# Reshaping an antibody against a restriction endonuclease domain protein

The target is a protein from Alphaproteobacteria that contains a restriction endonuclease domain, and the sequence here may be just one domain of it. The binder is an antibody Fv.

Target: MSDPVLIVEILSPSNAAETWANVWAYTTIPSVREIVVLRTVSIGAELLRRRADGSWPRTPEAIEAGNLVLESIGFQAPLAALYRTTRLAGRSGAAGG

Starting design: VH: QVQLVQSGAELKKPGSSVKVSCKASGYTVTHRFMNWVKQAPGQGLEWIGRIYEEYGDIHYNQDFKDKATLTVDKSTNTAYMELSSLRSEDTAVYYCARQPFILLADWGQGTLVTVSS VL: DIQMTQSPSTLSASVGDRVTITCKASENIYNLLSWYQQKPGKAPKLLIYGASSLDTGVPSRFSGSGSGTDFTLTISSLQPDDFATYYCGQGKKTPLTFGQGTKVEVK

Folding the sequences together gives this model.
Amino acid sequence: MSDPVLIVEILSPSNAAETWANVWAYTTIPSVREIVVLRTVSIGAELLRRRADGSWPRTPEAIEAGNLVLESIGFQAPLAALYRTTRLAGRSGAAGG
Amino acid sequence: QVQLVQSGAELKKPGSSVKVSCKASGYTVTHRFMNWVKQAPGQGLEWIGRIYEEYGDIHYNQDFKDKATLTVDKSTNTAYMELSSLRSEDTAVYYCARQPFILLADWGQGTLVTVSS
Amino acid sequence: DIQMTQSPSTLSASVGDRVTITCKASENIYNLLSWYQQKPGKAPKLLIYGASSLDTGVPSRFSGSGSGTDFTLTISSLQPDDFATYYCGQGKKTPLTFGQGTKVEVK
């Protein structure tokens, strides 16, 4: 993929620090508008959305319930649906923080 | 609004230990790296280590691995750093700093630890 | 370990001056560099992250540039509030490391 608009990463216990360093490197790619990092120890997404002036927030937005909205690709779905086939899927409502 | 409030100044004798607290508000302390930084009088900044409790990721500067112990208490949303076997060269201001991404964005006010005989 | 070397160590300047502080990394750190301001008795305060992004509330007279190994913090027109010590810090790998600091003082 030569010009991604969205990058998805998976955050796991074995690679947490490396994942965040890689995410920052992705902010240097001119085509990228959104980066989402999916948690594995709990239901949750960390979302970085590029600002209109081209800059990036210093802190990801934590999405722990409700819908995940990825504006760059017109995607919207309940966050819990992304975890349907995982060991977390049986947790009614909310993952702990 | 993220805030980090550290425990008060400590005056300690050589050979004792001290446990510095860093109470977080505005976020869940286990969800981000919490870093600790030493600043000796008149000196620059020296990284001690960090803890990402939810992922079991604890990393120490080699210079501090036998000196510092980092923990988190989720129930009080508080990070701790314990310094053991205190010596005069451990006299410094110690900061906690939240690392939400790749940088030290939010800093506590600092805790002065003075070690004197 | 990644060594961070700042220059100058001390800089005397007057209000209105253009101030430039440099930071050199011992290996490629991409843009994983932050600048911090510290006043006596206070915690460091983040000014710039990702080499060039201003933190919220930081005056526009501050700017950062560079990538790879060579980075620069610039204050376009020094103000009285800007007399402080400045540190760069790298976020690429542990141990996280800082430059030795640059004290900007009244001329």
């Amino acid at each position: 993929m030569s010009d991604p608009v969205l990058i998805v990463e998976i955050l796991s216990p074995s690679n947490a620090a490396e994942t965040w360093a890689n995410v920052w490197a992705y902010t240097t790619i001119p085509s990228v508008r959104e980066i989402v990092v999916l948690r594995t120890v709990s239901i949750g997404a960390e979302l970085l959305r590029r600002r209109a002036d081209g800059s990036w927030p210093r802190t990801p937005e934590a999405i722990e319930a409700g819908n995940l909205v990825l504006e760059s690709i017109g995607f919207q779905a309940p966050l819990a649906a992304l975890y349907r086939t995982t060991r977390l899927a049986g947790r009614s409502g909310a993952a702990g923080g | 609004q993220v805030q980090l409030v550290q425990s008060g100044a400590e005056l300690k004798k050589p050979g004792s230990s001290v446990k510095v607290s860093c109470k977080a508000s505005g976020y869940t302390v286990t969800h981000r790296f919490m870093n600790w930084v030493k600043q000796a009088p008149g000196q620059g900044l020296e990284w001690i280590g960090r803890i990402y409790e939810e992922y079991g990721d604890i990393h120490y500067n080699q210079d501090f691995k036998d000196k510092a112990t980092l923990t988190v208490d989720k129930s009080t949303n508080t990070a701790y750093m314990e310094l053991s076997s205190l010596r005069s060269e451990d006299t410094a201001v110690y900061y906690c700093a939240r690392q939400p991404f790749i940088l030290l964005a939010d800093w506590g006010q600092g805790t002065l630890v003075t070690v004197s005989s | 370990d990644i060594q961070m070397t700042q220059s100058p160590s001390t800089l005397s300047a007057s209000v209105g001056d253009r101030v430039t502080i440099t930071c050199k990394a011992s290996e490629n750190i991409y843009n994983l560099l932050s600048w911090y301001q510290q006043k006596p008795g206070k915690a460091p305060k983040l000014l710039i992250y990702g080499a060039s992004s201003l933190d919220t509330g930081v005056p526009s007279r501050f700017s950062g540039s560079g990538s790879g190994t060579d980075f620069t913090l610039t204050i376009s027109s020094l103000q009285p509030d800007d007399f402080a010590t400045y540190y760069c810090g790298q976020g690429k790998k542990t141990p996280l490391t800082f430059g030795q600091g640059t004290k900007v003082e009244v001329k």

The site includes a helical face bearing A16, A17, W20 and W24, strand residues such as L11, R39, E46 and L48, and a loop around R58. Target residues have no prefix, while H: and L: mark the antibody's heavy and light chains, each numbered sequentially. Every structure and effect described here is predicted, and none comes from a binding measurement.

## Round 1: H:F101->L and L:Y30->N

Checked in silico, this pair looks like an upgrade on the starting design and becomes the running best. Leucine at H:101, in CDR-H3, keeps the phenylalanine's hydrophobic contacts with W20, W24 and L48, and trades V23 for P60. L:30 has no lasting contact either way, so the source of the gain is unclear.

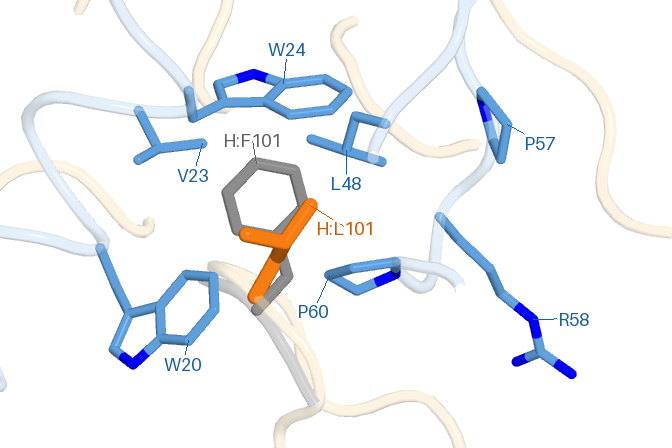
H:F101->L near W20, W24, L48 and P60, with the old side chain gray, the new one orange and target residues blue. Here and below, any dashes link polar atoms that lie close in one sampled model; some don't hold up in repeat predictions, and the text doesn't count them.

## Round 2: H:R32->Y, H:L101->F and H:L103->A

Once these mutations are made, the binder is predicted to grip more tightly than the running best, and all three stay. H:R32 pairs with E46 but sits near the positive R39. Tyrosine hydrogen-bonds to E46 without that charge, plausibly easing repulsion. Meanwhile, the restored H:F101 meets W24, T27 and L48, and shortening H:103 gives up its contact with R58.

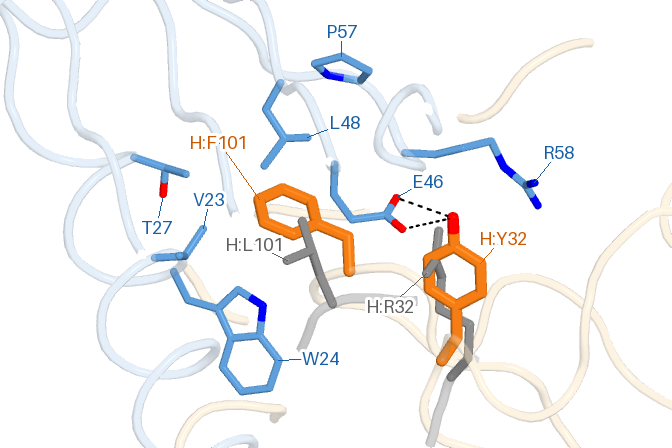
H:L101->F and H:R32->Y with W24, T27, E46 and L48.

## Round 3: H:Y52->F and L:D55->F

Assuming the binder acquires both, the complex is expected to be much less stable, so neither is kept. They remove the hydroxyl that bonds H:Y52 to W20 and the charge that pairs L:D55 with R58. Either loss could matter, but the new structure is too uncertain to interpret.

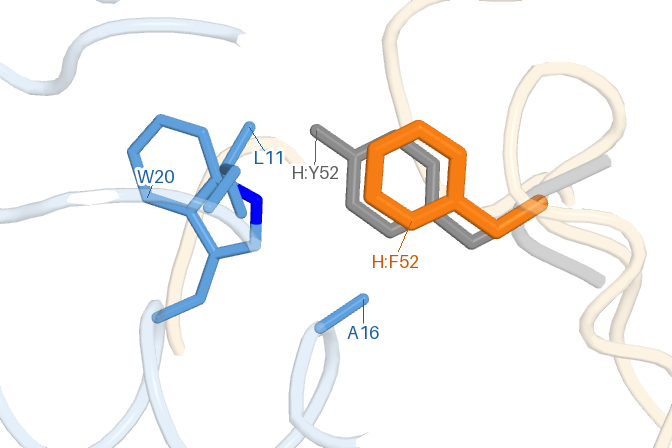
H:Y52->F beside L11, A16 and W20.

## Round 4: H:A105->P and L:D55->N

The model suggests that this pair leaves affinity about where it was, and the running best stands. Proline rests against R58 but loses alanine's backbone hydrogen bond to it. Asparagine turns the L:55 salt bridge into a hydrogen bond, and H:D106 loses its bridge too. R58 apparently tolerates neutral partners in this combination.

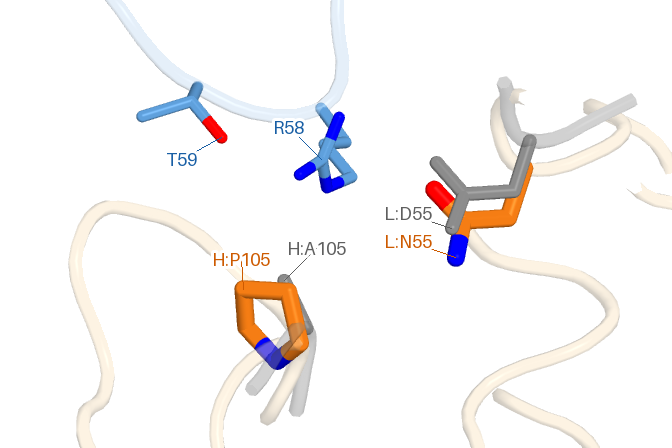
L:D55->N and H:A105->P around R58 and T59.

## Round 5: H:Y52->R and L:T56->L

With these in place, predicted binding falls sharply, and both are dropped. Arginine only grazes L11, A16 and W20, where tyrosine sits snugly, suggesting that a flexible, charged side chain suits this nonpolar patch poorly. L:56 loses only a marginal contact with R58.

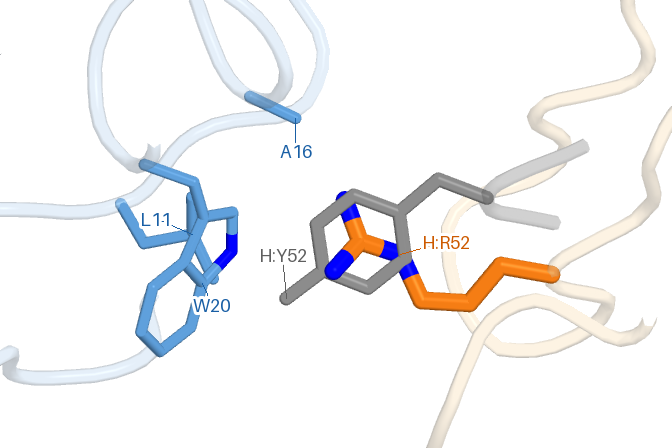
H:Y52->R beside L11, A16 and W20.

## Round 6: H:Y55->F, H:D106->K and L:G91->A

In silico, this trio looks like a downgrade and is set aside. H:F55 keeps its nonpolar contacts but lacks the hydroxyl that bonds to the T40 backbone. Lysine at H:106 removes a salt bridge with R58, and L:91 loses a faint touch on W24. The lost polar contacts are plausible causes.

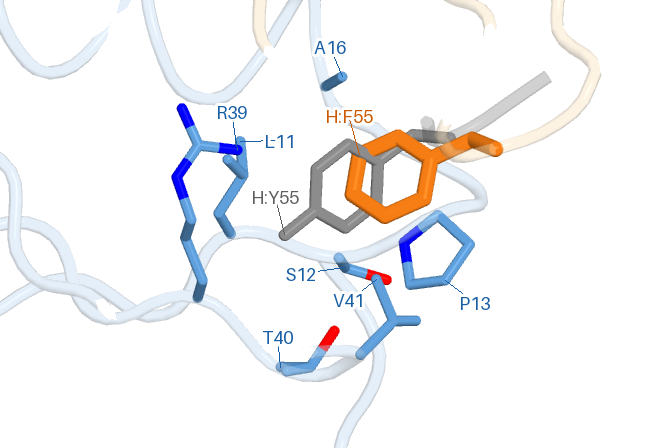
H:Y55->F among L11, P13, A16, T40 and V41.

## Round 7: H:F33->N, L:L32->F and L:Y49->R

After these changes, the modelled grip is far looser than the running best's, and none survives. The original residues reach widely: H:F33 lies against A17 and W20, L:L32 against W24, and L:Y49 along W56 to R58. Arginine at L:49 might repel R51 and R58, though the mutant cannot be placed reliably.

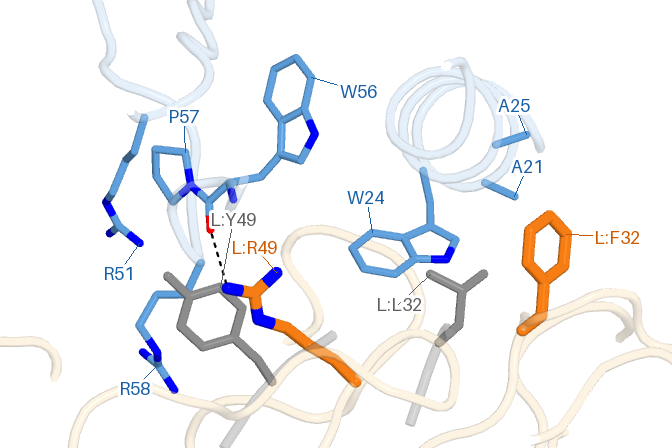
L:Y49->R and L:L32->F near W24, R51, W56 and R58.

## Round 8: H:D57->N and L:L32->V

Given both mutations, the complex is predicted to be about as stable as before, so the running best is unchanged. Asparagine keeps the hydrogen bond to the A17 backbone and adds one to that of P13, while valine still reaches W24. Gains may be offset by losses elsewhere, such as H:F101 leaving T27.

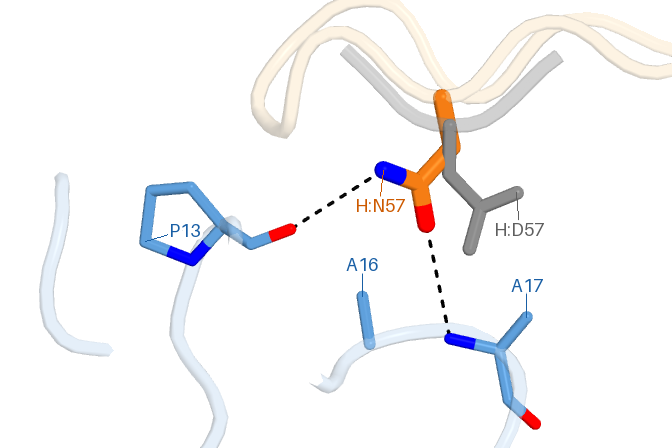
H:D57->N beside P13, A16 and A17.

## Round 9: H:D106->E and L:L32->I

The model puts affinity higher than before, making this the running best. Glutamate keeps the R58 salt bridge with a longer reach, and isoleucine stays against W24. Nearby, H:A105 settles against R58 and L:N31 gains a hydrogen bond to W24, so these conservative swaps may help their neighbours fit.

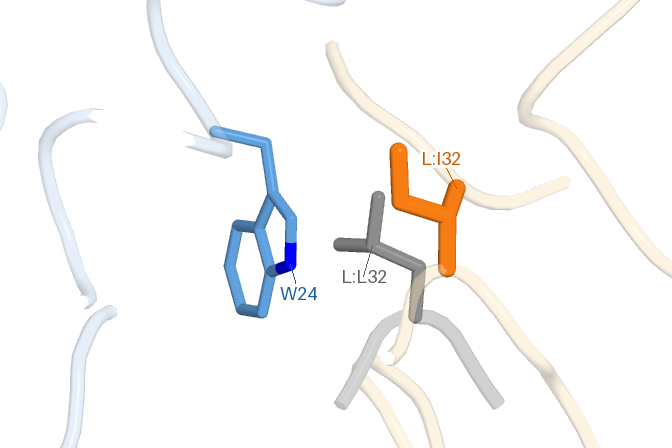
L:L32->I next to W24.

## Round 10: H:F101->W and L:N31->W

With both tryptophans in place, computed binding drops steeply, and the pair is discarded. H:W101 extends to T27 and W56 but leaves R58, while H:I102 loses W24. L:W31 abandons W24 for T28. The extra bulk may disturb the fit around W24.

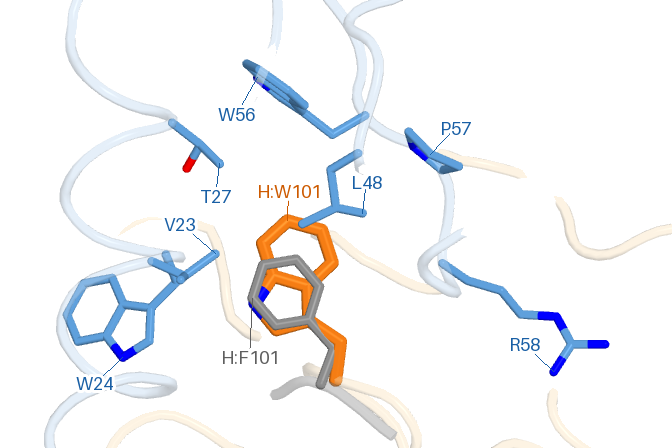
H:F101->W among V23, W24, T27, L48 and W56.

## Round 11: H:Y52->M and L:D55->W

If the binder takes on this pair, the predicted complex is far less stable, so the running best holds. Methionine replaces the ring lying against A16, and tryptophan puts a large neutral group where an acid pairs with R58. No trustworthy arrangement emerges to show what the new residues do.

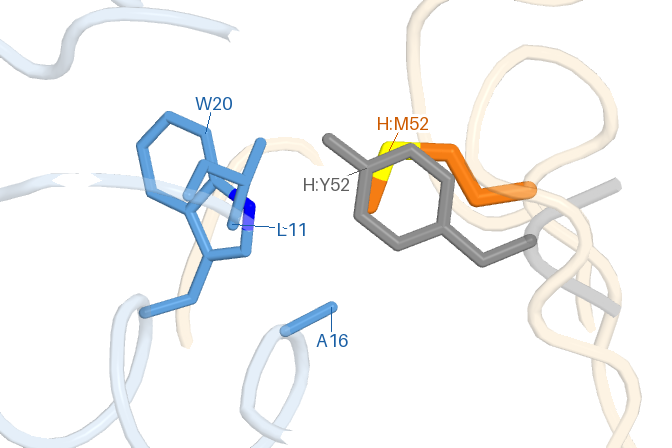
H:Y52->M beside L11, A16 and W20.

## Round 12: H:I102->V and H:A105->G

The model suggests that these leave affinity lower, and neither is adopted. Valine still touches W24, but glycine hardly reaches R58, which alanine rests against. Each mutation removes a carbon, possibly loosening the fit of CDR-H3.

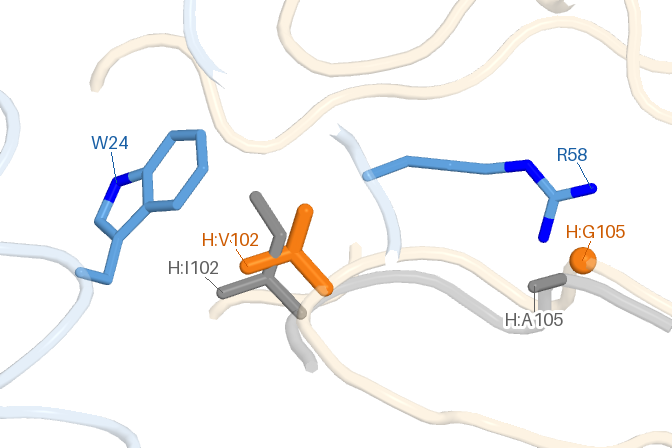
H:I102->V and H:A105->G with W24 and R58.

## Round 13: H:Y52->F, H:F101->W and L:Y49->F

Checked computationally, this set looks like a step down and is left behind. L:F49 keeps its ring contacts but loses the hydrogen bonds to the W56 and R58 backbone. H:F52 adds contact with L11, and H:W101 bonds to the W20 backbone while leaving R58. The additions apparently fail to cover the losses.

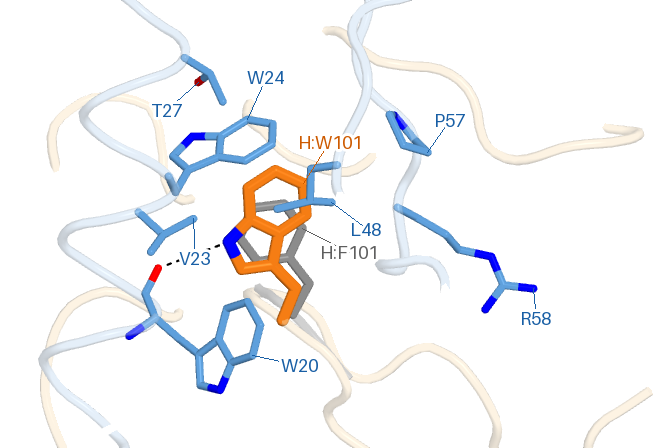
H:F101->W among W20, V23, W24, T27 and L48.

## Round 14: L:S53->T and L:K92->N

Once these are made, the binder is expected to grip far more tightly, and it becomes the running best. Threonine brushes R51, S55 and W56, where serine has no regular contact, and L:92 stays off the target. L:N30 takes over from L:N31 in bonding to W24, using its backbone. These small shifts do not explain so large a gain.

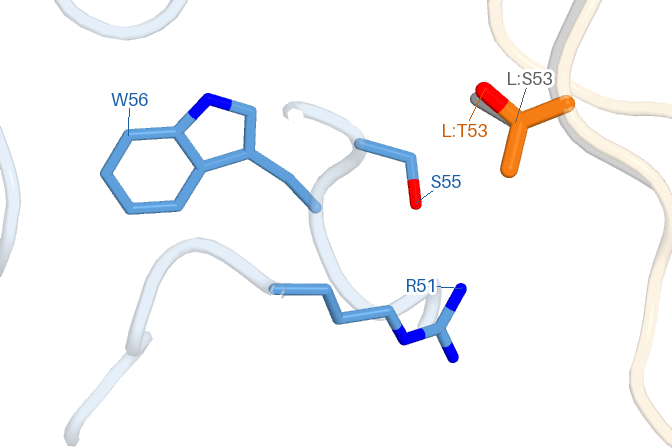
L:S53->T near R51, S55 and W56.

## Round 15: H:Y55->Q and H:D57->L

Assuming both enter CDR-H2, the modelled complex is more stable, and they carry forward. Leucine lies against A16 and A17, which aspartate only skims. Glutamine keeps L11 and A16 but gives up tyrosine's other contacts, including the T40 bond. Covering the alanines with a nonpolar side chain may outweigh that loss.

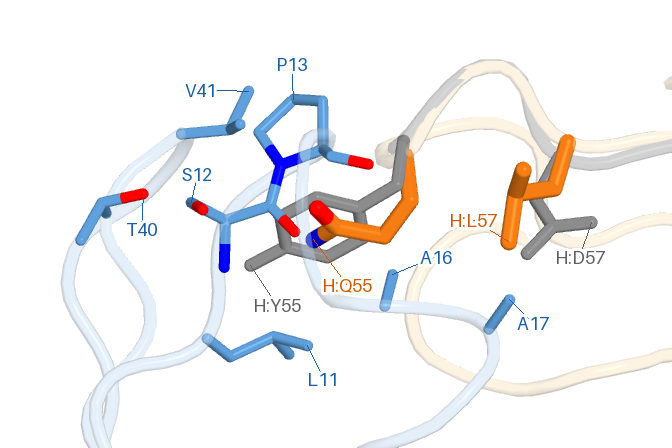
H:Y55->Q and H:D57->L with L11, A16, A17 and T40.

## Round 16: H:H31->R and L:I32->F

The model indicates much lower affinity, so both are rejected. Histidine hydrogen-bonds to R39 and E64, whereas arginine forms a salt bridge with E64 but brings positive charge close to R39. L:F32 spreads onto A25, and the bonds from H:Y52 to W20 and L:N30 to W24 disappear. Repulsion and crowding could both contribute.

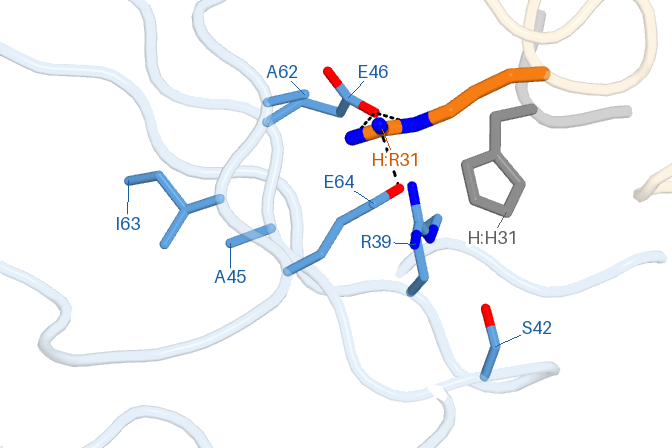
H:H31->R near R39, E46 and E64.

## Round 17: H:Y52->L, H:L57->M and H:F101->W

With all three in place, predicted binding falls a long way, and none is retained. H:L52 loses the W20 hydrogen bond and most of its contact with A16, while H:M57 leaves A16 and A17 for N15. H:W101 reaches more of the target, but that apparently cannot make up for a weaker hold on the helix by CDR-H2.

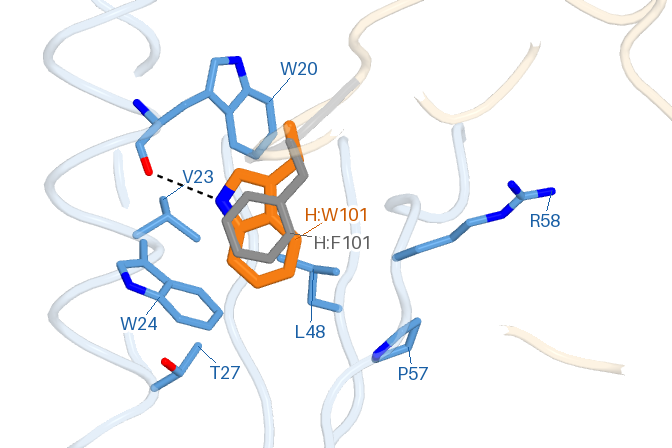
H:F101->W with W20, V23, W24, T27 and L48.

## The final design

The overall best comes from round 15 and is predicted to bind far better than the start. It carries H:R32->Y, H:Y55->Q, H:D57->L, H:L103->A, H:D106->E, L:Y30->N, L:L32->I, L:S53->T and L:K92->N.

Final design: VH: QVQLVQSGAELKKPGSSVKVSCKASGYTVTHYFMNWVKQAPGQGLEWIGRIYEEQGLIHYNQDFKDKATLTVDKSTNTAYMELSSLRSEDTAVYYCARQPFIALAEWGQGTLVTVSS VL: DIQMTQSPSTLSASVGDRVTITCKASENINNILSWYQQKPGKAPKLLIYGASTLDTGVPSRFSGSGSGTDFTLTISSLQPDDFATYYCGQGNKTPLTFGQGTKVEVK

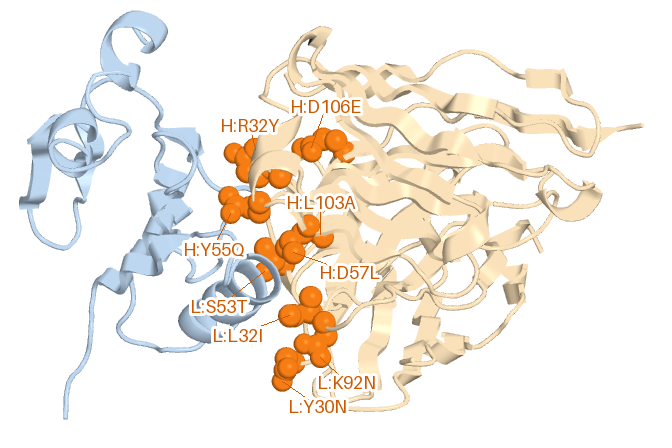
The final complex, with the target pale blue, the binder pale orange and side chains that differ from the start as orange spheres.

## What this target wants

Because the mutations come in groups, preferences at single positions are inferences. Along the helix, the predictions favor moderately sized hydrophobic residues: H:F101 against W20, V23, W24 and nearby L48, H:I102 and L:I32 against W24, and H:L57 over A16 and A17.

They also favor tyrosines that combine ring contact with hydrogen bonding: H:Y52 at A16 and W20, H:Y32 at E46, and L:Y49 along the W56 to R58 loop. R58 is well served by the acids H:E106 and L:D55 with H:A105 alongside, although a variant without those salt bridges holds level. L:T53 and L:N92 are worth keeping together, even with their benefit unexplained.

The predictions argue against arginine near R39, lysine at H:106, replacing H:Y52 or L:Y49, tryptophan at H:101, aromatics at L:32 or L:55, and trimming H:I102 and H:A105 together.